Scientist: The target is the acyl carrier protein from an actinomycete, and its sequence is MDRAQVLAKVRGALAEALEISEDDIDEESRFAEDLDADSLDLVELLLEMEREYGFKVSDEEAAEVETVRDAVDLIMNKAS
The starting binder, the first parent, is SRRRRRRRRRYIRIAEMLSERLSEYARRNLDDDDDDDDVVRLLIILDSFINYLRNRDDDDDDDDDDDVIEDMLKGLYFFVLRLD
Colleague: Everything said here about structure or binding is a prediction computed from modelled complexes of target and binder, not a measurement.

Scientist: Trial 1 has two edits, arginine 6 to lysine on helix 1 and arginine 82 to glutamine on helix 3. Tell me whether they affect how the binder binds the target.
Colleague: They don't appear to; predicted binding is about the same, and the parent stays as it was. Arg6 packs on the target's Glu19 and forms a salt bridge with it; Lys6 keeps only the packing. Arg82 has a salt bridge with the target's Asp59, which Gln82 replaces with a hydrogen bond. Probably enough polar contact survives at both places to hold binding level.

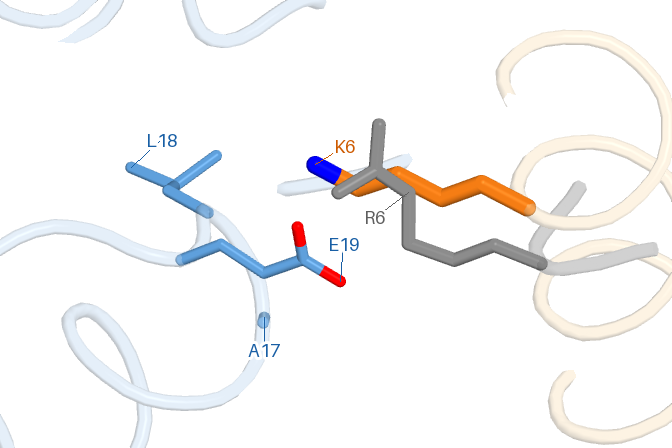
Close-up of arginine 6 to lysine, with the old side chain in gray, the new one in orange and the target's Ala17, Leu18 and Glu19 in blue. Only one of the repeated predictions is pictured each time, with dashes for its possible hydrogen bonds; the discussion ignores those that don't recur across predictions.

Scientist: Suppose isoleucine 14 to leucine, on helix 1, and phenylalanine 78 to tryptophan, on helix 3, were present. Would this binder become a poorer binder of the target?
Colleague: Yes, a poorer one, by prediction, so the parent is kept. In the parent, Ile14 packs on the target's Leu40 and Glu44, while Phe78 only grazes Asp59. With both edits, the model can't place the binder reliably, so there are no new contacts to read. The two edits can't be told apart, and the cause stays open.

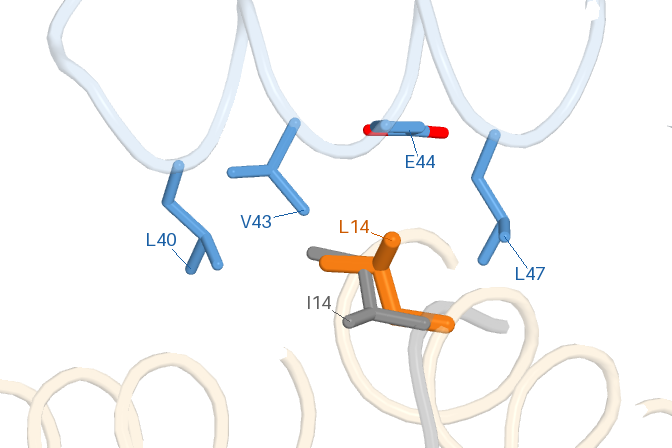
Close-up of isoleucine 14 to leucine, with the target's Leu40, Val43, Glu44 and Leu47.

Scientist: What's the likely effect of arginine 10 to tyrosine with glutamate 20 to glycine, both on helix 1?
Colleague: Likely a loss in binding, so neither edit is kept. Arg10 forms salt bridges with the target's Asp38 and Asp41 and packs on Leu40 and Glu44. Glu20 has no steady contact at this stage. The edited complex again has no trustworthy pose. Tyrosine lacks arginine's positive charge, which may matter beside those acids, though the glycine could share the blame.

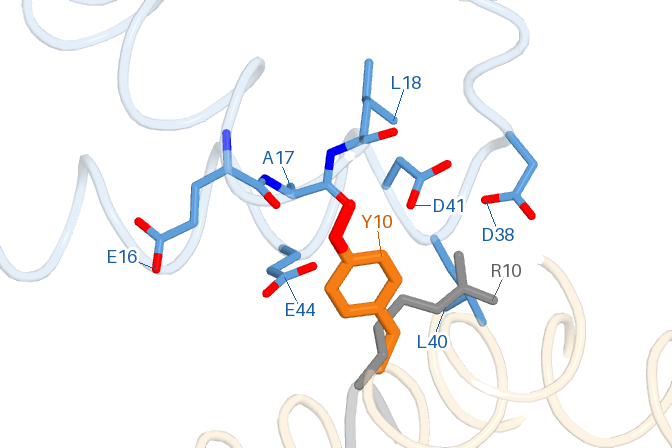
Close-up of arginine 10 to tyrosine, with the target's Glu16, Ala17, Leu18, Asp38, Leu40, Asp41 and Glu44.

Scientist: Next, arginine 21 to lysine on helix 1 and tyrosine 77 to serine on helix 3. Tell me whether they affect how the binder binds the target.
Colleague: They seem to: predicted binding weakens, and the parent stands. Arg21 has a salt bridge with the target's Glu50 and packs on Lys56. Tyr77 packs on Val43 and Leu47. The new contacts can't be read with confidence. Serine is far too small and polar to replace tyrosine's ring against those two greasy residues, a plausible reason, but the pair was tried only together.

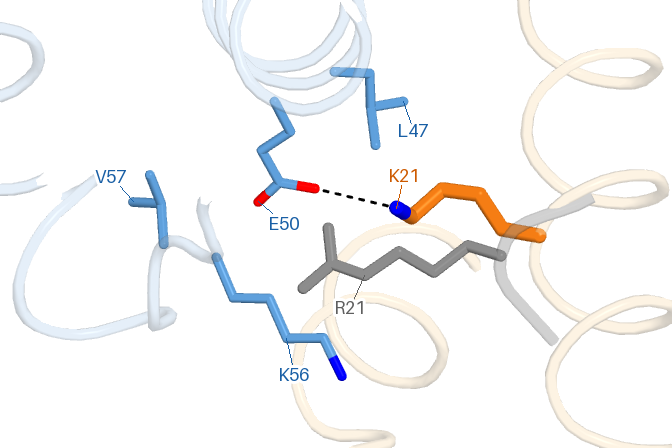
Close-up of arginine 21 to lysine, with the target's Leu47, Glu50, Lys56 and Val57.

Scientist: Suppose arginine 28 to glutamate, on helix 1, and phenylalanine 78 to serine, on helix 3, were present. Would this binder become a poorer binder?
Colleague: No, a better one, by prediction. Both edits are carried forward in a new parent. Arg28 sits near the target's Lys56, positive beside positive; Glu28 makes no steady contact. Residue 78 merely brushes Asp59 before and after. Relief from the like charges at 28 may help, but the serine's share is unknown.

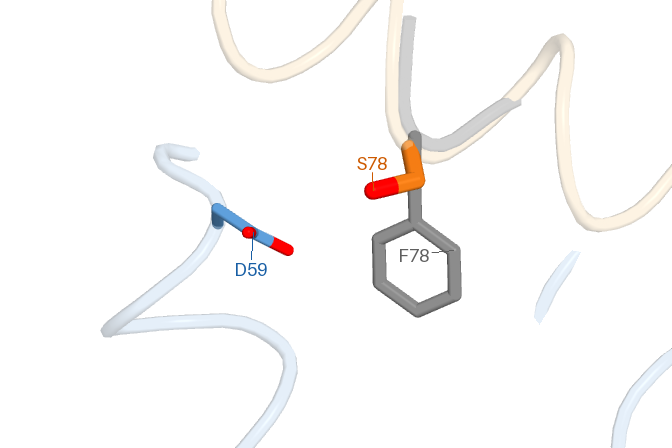
Close-up of phenylalanine 78 to serine, with the target's Asp59.

Scientist: On that new parent, what's the likely effect of arginine 82 to aspartate, on helix 3, with aspartate 84 to serine, in the loop after it?
Colleague: Likely no real change, and the parent stays put. Arg82 now only touches the target's Asp59 lightly, and Asp84 does the same with Lys56. Asp82 puts a negative charge near Asp59, and Ser84 has no steady contact. Meanwhile the binder's Ser78 gains a hydrogen bond to Asp59, which may offset the unfavorable charge.

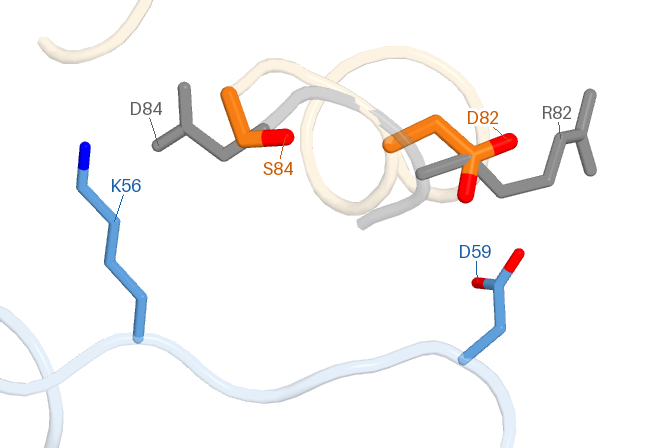
Close-up of arginine 82 to aspartate and aspartate 84 to serine, with the target's Lys56 and Asp59.

Scientist: Arginine 21 to leucine on helix 1, glutamate 70 to arginine on helix 3. Tell me whether they affect how the binder binds the target.
Colleague: They seem to: binding is predicted to weaken greatly, and the parent is unchanged. Arg21 trades its salt bridge with the target's Glu50 for Leu21's packing on Leu47. Glu70, which packs on Leu40 with its negative charge near Asp38, becomes an arginine that keeps the packing and gains a salt bridge with Asp38. That looks favorable, so the contacts don't account for so large a drop; the lost charge at 21 may be part of it.

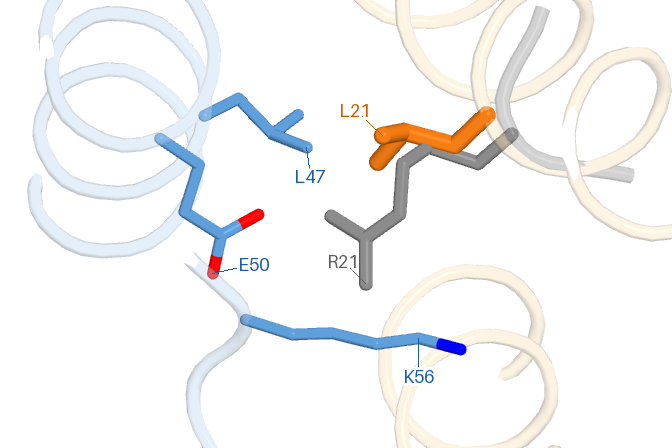
Close-up of arginine 21 to leucine, with the target's Leu47, Glu50 and Lys56.

Scientist: Suppose arginine 6 to lysine and methionine 17 to leucine, both on helix 1, were present. Would the binder become a poorer one?
Colleague: No, a better one, by prediction, and both edits join the parent. Lys6 keeps the packing on the target's Glu19 but not the salt bridge. Met17 packs on Leu47, Glu48 and Arg51; Leu17 keeps the first two. Nearby, the binder's Arg13 shifts its salt bridge from Glu44 to Glu48, and Glu20 now packs on Arg51. Leucine may simply fit better beside Leu47, but the pair isn't separated.

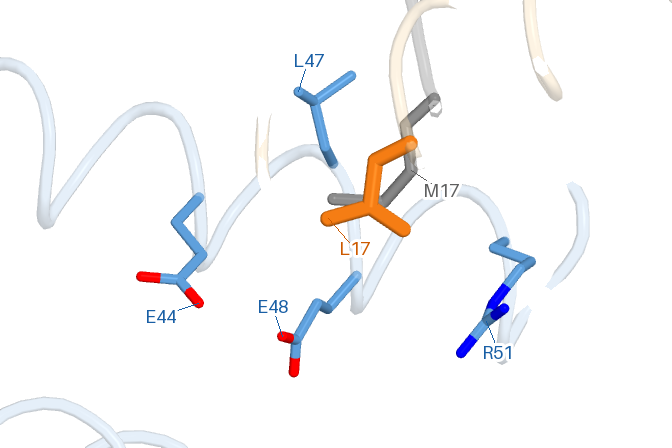
Close-up of methionine 17 to leucine, with the target's Glu44, Leu47, Glu48 and Arg51.

Scientist: With Lys6 and Leu17 in the parent, what's the likely effect of leucine 17 to valine, on helix 1, and leucine 81 to methionine, on helix 3?
Colleague: Likely a large loss in binding, so the parent keeps both leucines. Leu17 packs on the target's Leu47 and Glu48, whereas Val17 just skims Leu47 and Arg51. Leu81 packs on Val57, Ser58 and Asp59, but Met81 moves to Glu50. Valine is shorter than leucine, which fits the lost packing at 17; the loss can't be divided between the two.

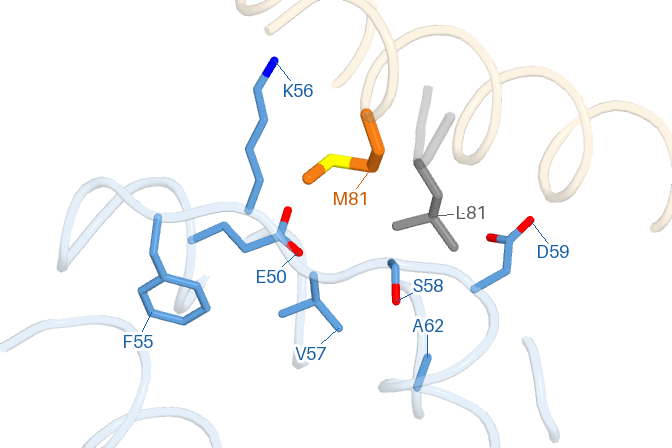
Close-up of leucine 81 to methionine, with the target's Glu50, Phe55, Lys56, Val57, Ser58, Asp59 and Ala62.

Scientist: Arginine 2 to histidine and glutamate 20 to lysine, both on helix 1. Tell me whether they affect how the binder binds the target.
Colleague: They seem to: predicted binding weakens, and the parent holds. Arg2 has only a faint contact with the target's Glu19, and His2 has none that lasts. Glu20 packs on Arg51 and forms a salt bridge with it; Lys20 sets positive against positive. That reversal of charge is the likelier cause, though the edits came together.

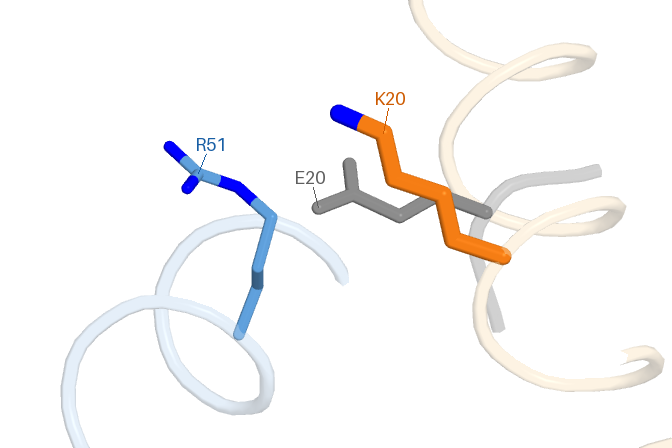
Close-up of glutamate 20 to lysine, with the target's Arg51.

Scientist: Suppose arginine 13 to glutamine, on helix 1, and glutamate 70 to alanine, on helix 3, were present. Would this binder become a poorer binder?
Colleague: Yes, a much poorer one, by prediction, so neither edit enters the parent. Arg13 packs on the target's Glu44 and forms a salt bridge with Glu48, despite Arg51 nearby. Gln13 barely reaches Glu44. Glu70 packs on Leu40, and Ala70 hardly meets it. Lost charge at 13 and lost size at 70 both fit the drop.

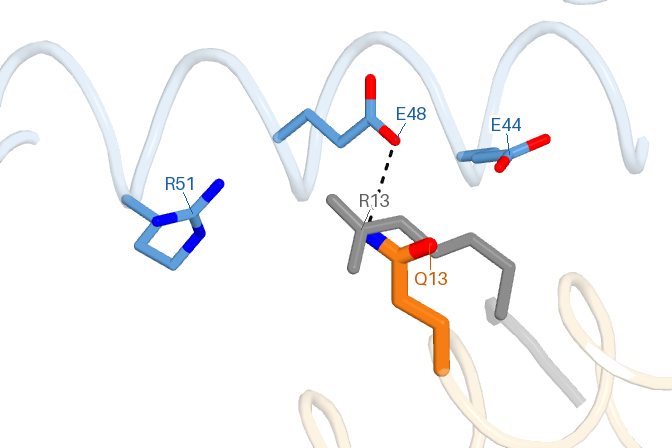
Close-up of arginine 13 to glutamine, with the target's Glu44, Glu48 and Arg51.

Scientist: What's the likely effect of leucine 73 to isoleucine with leucine 81 to tryptophan, both on helix 3?
Colleague: Likely a large loss in binding, and the parent remains. Leu73 packs on the target's Leu40, but Ile73 scarcely meets it. Trp81 keeps Leu81's contacts with Val57, Ser58 and Asp59 and adds Glu50 and Ala62. The binder's Lys6 also loses its packing on Glu19. Weaker packing on Leu40 may contribute; evidently tryptophan's extra contacts don't rescue the pair.

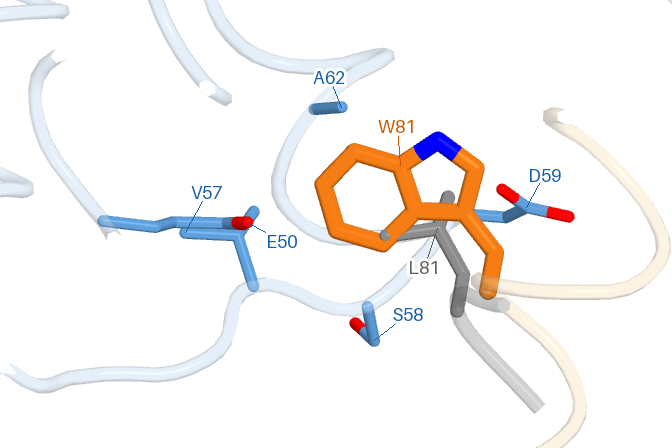
Close-up of leucine 81 to tryptophan, with the target's Glu50, Val57, Ser58, Asp59 and Ala62.

Scientist: Arginine 10 to serine and leucine 17 to isoleucine, both on helix 1. Tell me whether they affect how the binder binds the target.
Colleague: They seem to: binding is predicted to weaken, and the parent is retained. Arg10's salt bridges with the target's Asp38 and Asp41 and its packing on Leu40 give way to a single hydrogen bond from Ser10 to Glu44. Ile17 keeps Leu17's packing on Leu47 and Glu48 and adds Arg51. The missing positive charge at 10 is the more visible cost, but isoleucine isn't cleared.

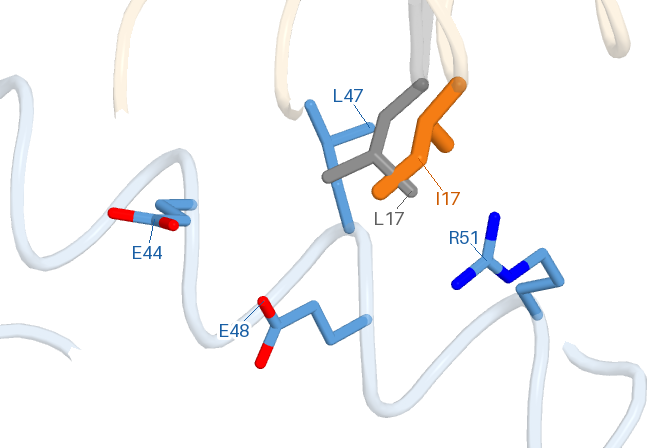
Close-up of leucine 17 to isoleucine, with the target's Glu44, Leu47, Glu48 and Arg51.

Scientist: Suppose lysine 6 to arginine and arginine 21 to histidine, both on helix 1, were present. Would this binder become a poorer binder?
Colleague: Yes, a poorer one, by prediction, so the parent keeps Lys6 and Arg21. Arg6 adds a salt bridge to the packing on the target's Glu19. Arg21 packs on Lys56 and has a salt bridge with Glu50; His21 packs on Glu50 and Leu47 instead. Histidine is usually less charged than arginine, which may explain the loss at 21.

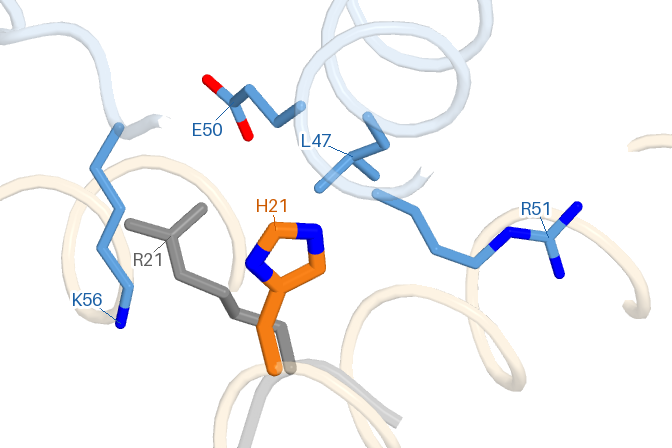
Close-up of arginine 21 to histidine, with the target's Leu47, Glu50, Arg51 and Lys56.

Scientist: What's the likely effect of arginine 9 to phenylalanine and leucine 18 to phenylalanine, again on helix 1?
Colleague: Likely a large loss in binding, with no change to the parent. Residue 9 has no steady contact either way. Leu18 packs on the target's Leu47, and Phe18 adds Val43. Elsewhere, though, the binder's Tyr11 loses Leu40, Tyr77 loses Leu47 and Lys74 loses its hydrogen bond to Ser39. The bulkier ring at 18 may crowd its neighbors.

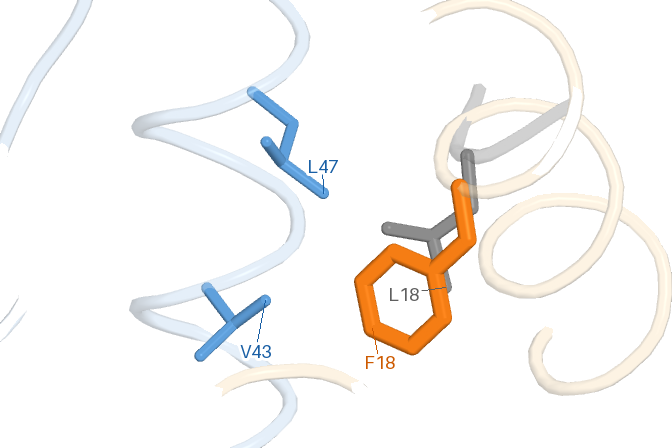
Close-up of leucine 18 to phenylalanine, with the target's Val43 and Leu47.

Scientist: Tyrosine 11 to phenylalanine and leucine 17 to phenylalanine, on helix 1 too. Tell me whether they affect how the binder binds the target.
Colleague: They seem to: predicted binding weakens, and the parent carries on unedited. Phe11 packs on the target's Leu40 just as Tyr11 does. Phe17 holds Leu47 and Glu48 and adds Arg51, while the binder's Arg13 switches its salt bridge from Glu48 to Glu44. Phenylalanine's bulk at 17 may disturb that arrangement, but the contacts give no firm explanation.

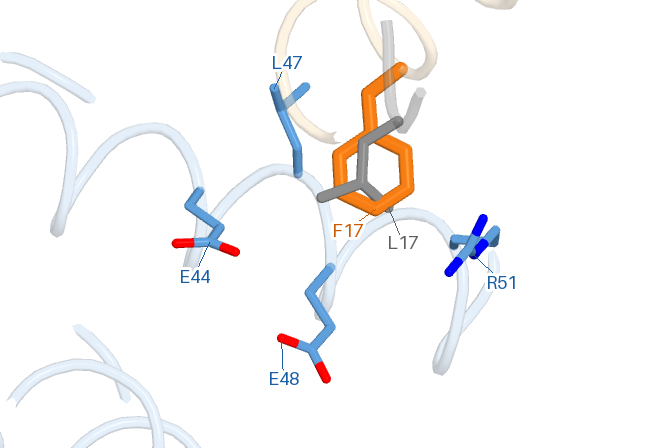
Close-up of leucine 17 to phenylalanine, with the target's Glu44, Leu47, Glu48 and Arg51.

Scientist: Suppose arginine 10 to lysine, on helix 1, and lysine 74 to glutamate, on helix 3, were present. Would this binder become a poorer binder?
Colleague: No, a better one, by prediction, and both edits are carried forward. Lys10 keeps the salt bridges with the target's Asp38 and Asp41 but gives up packing on Leu40. Glu74 keeps Lys74's hydrogen bond to Ser39 and its packing on Leu40. With contacts so little changed, they don't explain the gain.

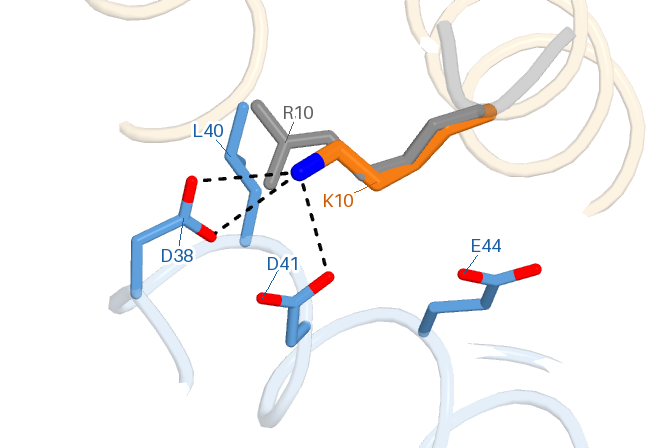
Close-up of arginine 10 to lysine, with the target's Asp38, Leu40, Asp41 and Glu44.

Scientist: Which design is best overall, then?
Colleague: The parent from that trial, with glutamate 28, serine 78, lysine 6, leucine 17, lysine 10 and glutamate 74. It is predicted to bind far better than the start. Its sequence is SRRRRKRRRKYIRIAELLSERLSEYARENLDDDDDDDDVVRLLIILDSFINYLRNRDDDDDDDDDDDVIEDMLEGLYSFVLRLD

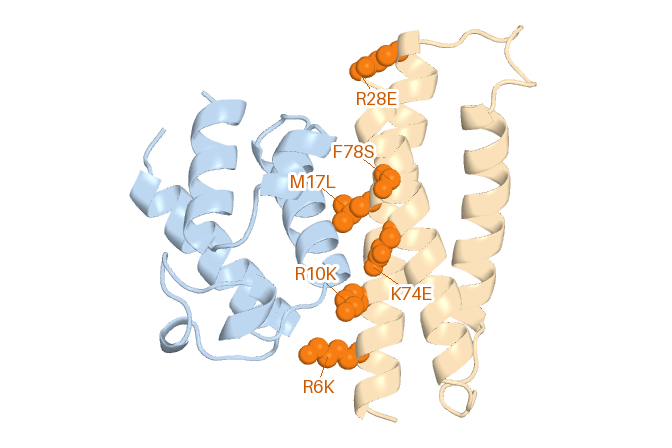
The whole final complex, with the target in pale blue, the binder in pale orange and the side chains that differ from the start as orange spheres.

Scientist: What does this target want from a binder?
Colleague: The predictions favor a greasy core flanked by matched charges. In the core, Leu17, Leu18 and Tyr77 meet the target's Leu47, while Tyr11, Ile14 and Leu73 meet Leu40. Leucine looks best at 17: valine, isoleucine and phenylalanine all appear in weakened pairs. Leu81 covers Ser58 and Asp59, and neither methionine nor tryptophan came through in its pair.

Around that core, the target's acids favor positive side chains: lysine or arginine at 6 and 10, and arginine at 13 and 21. Glu20 suits the target's Arg51. Position 82 is forgiving, and 74 accepts glutamate.

Scientist: And what should a designer avoid?
Colleague: Avoid neutral replacements at 10, 13 and 21, a positive charge at 20, and small side chains where Tyr77 and Glu70 pack. Don't assume that more contacts mean better binding: tryptophan at 81 and phenylalanine at 18 both gained some, in pairs predicted to be far worse. Since every trial changed two residues, these are leanings about single positions, not proofs.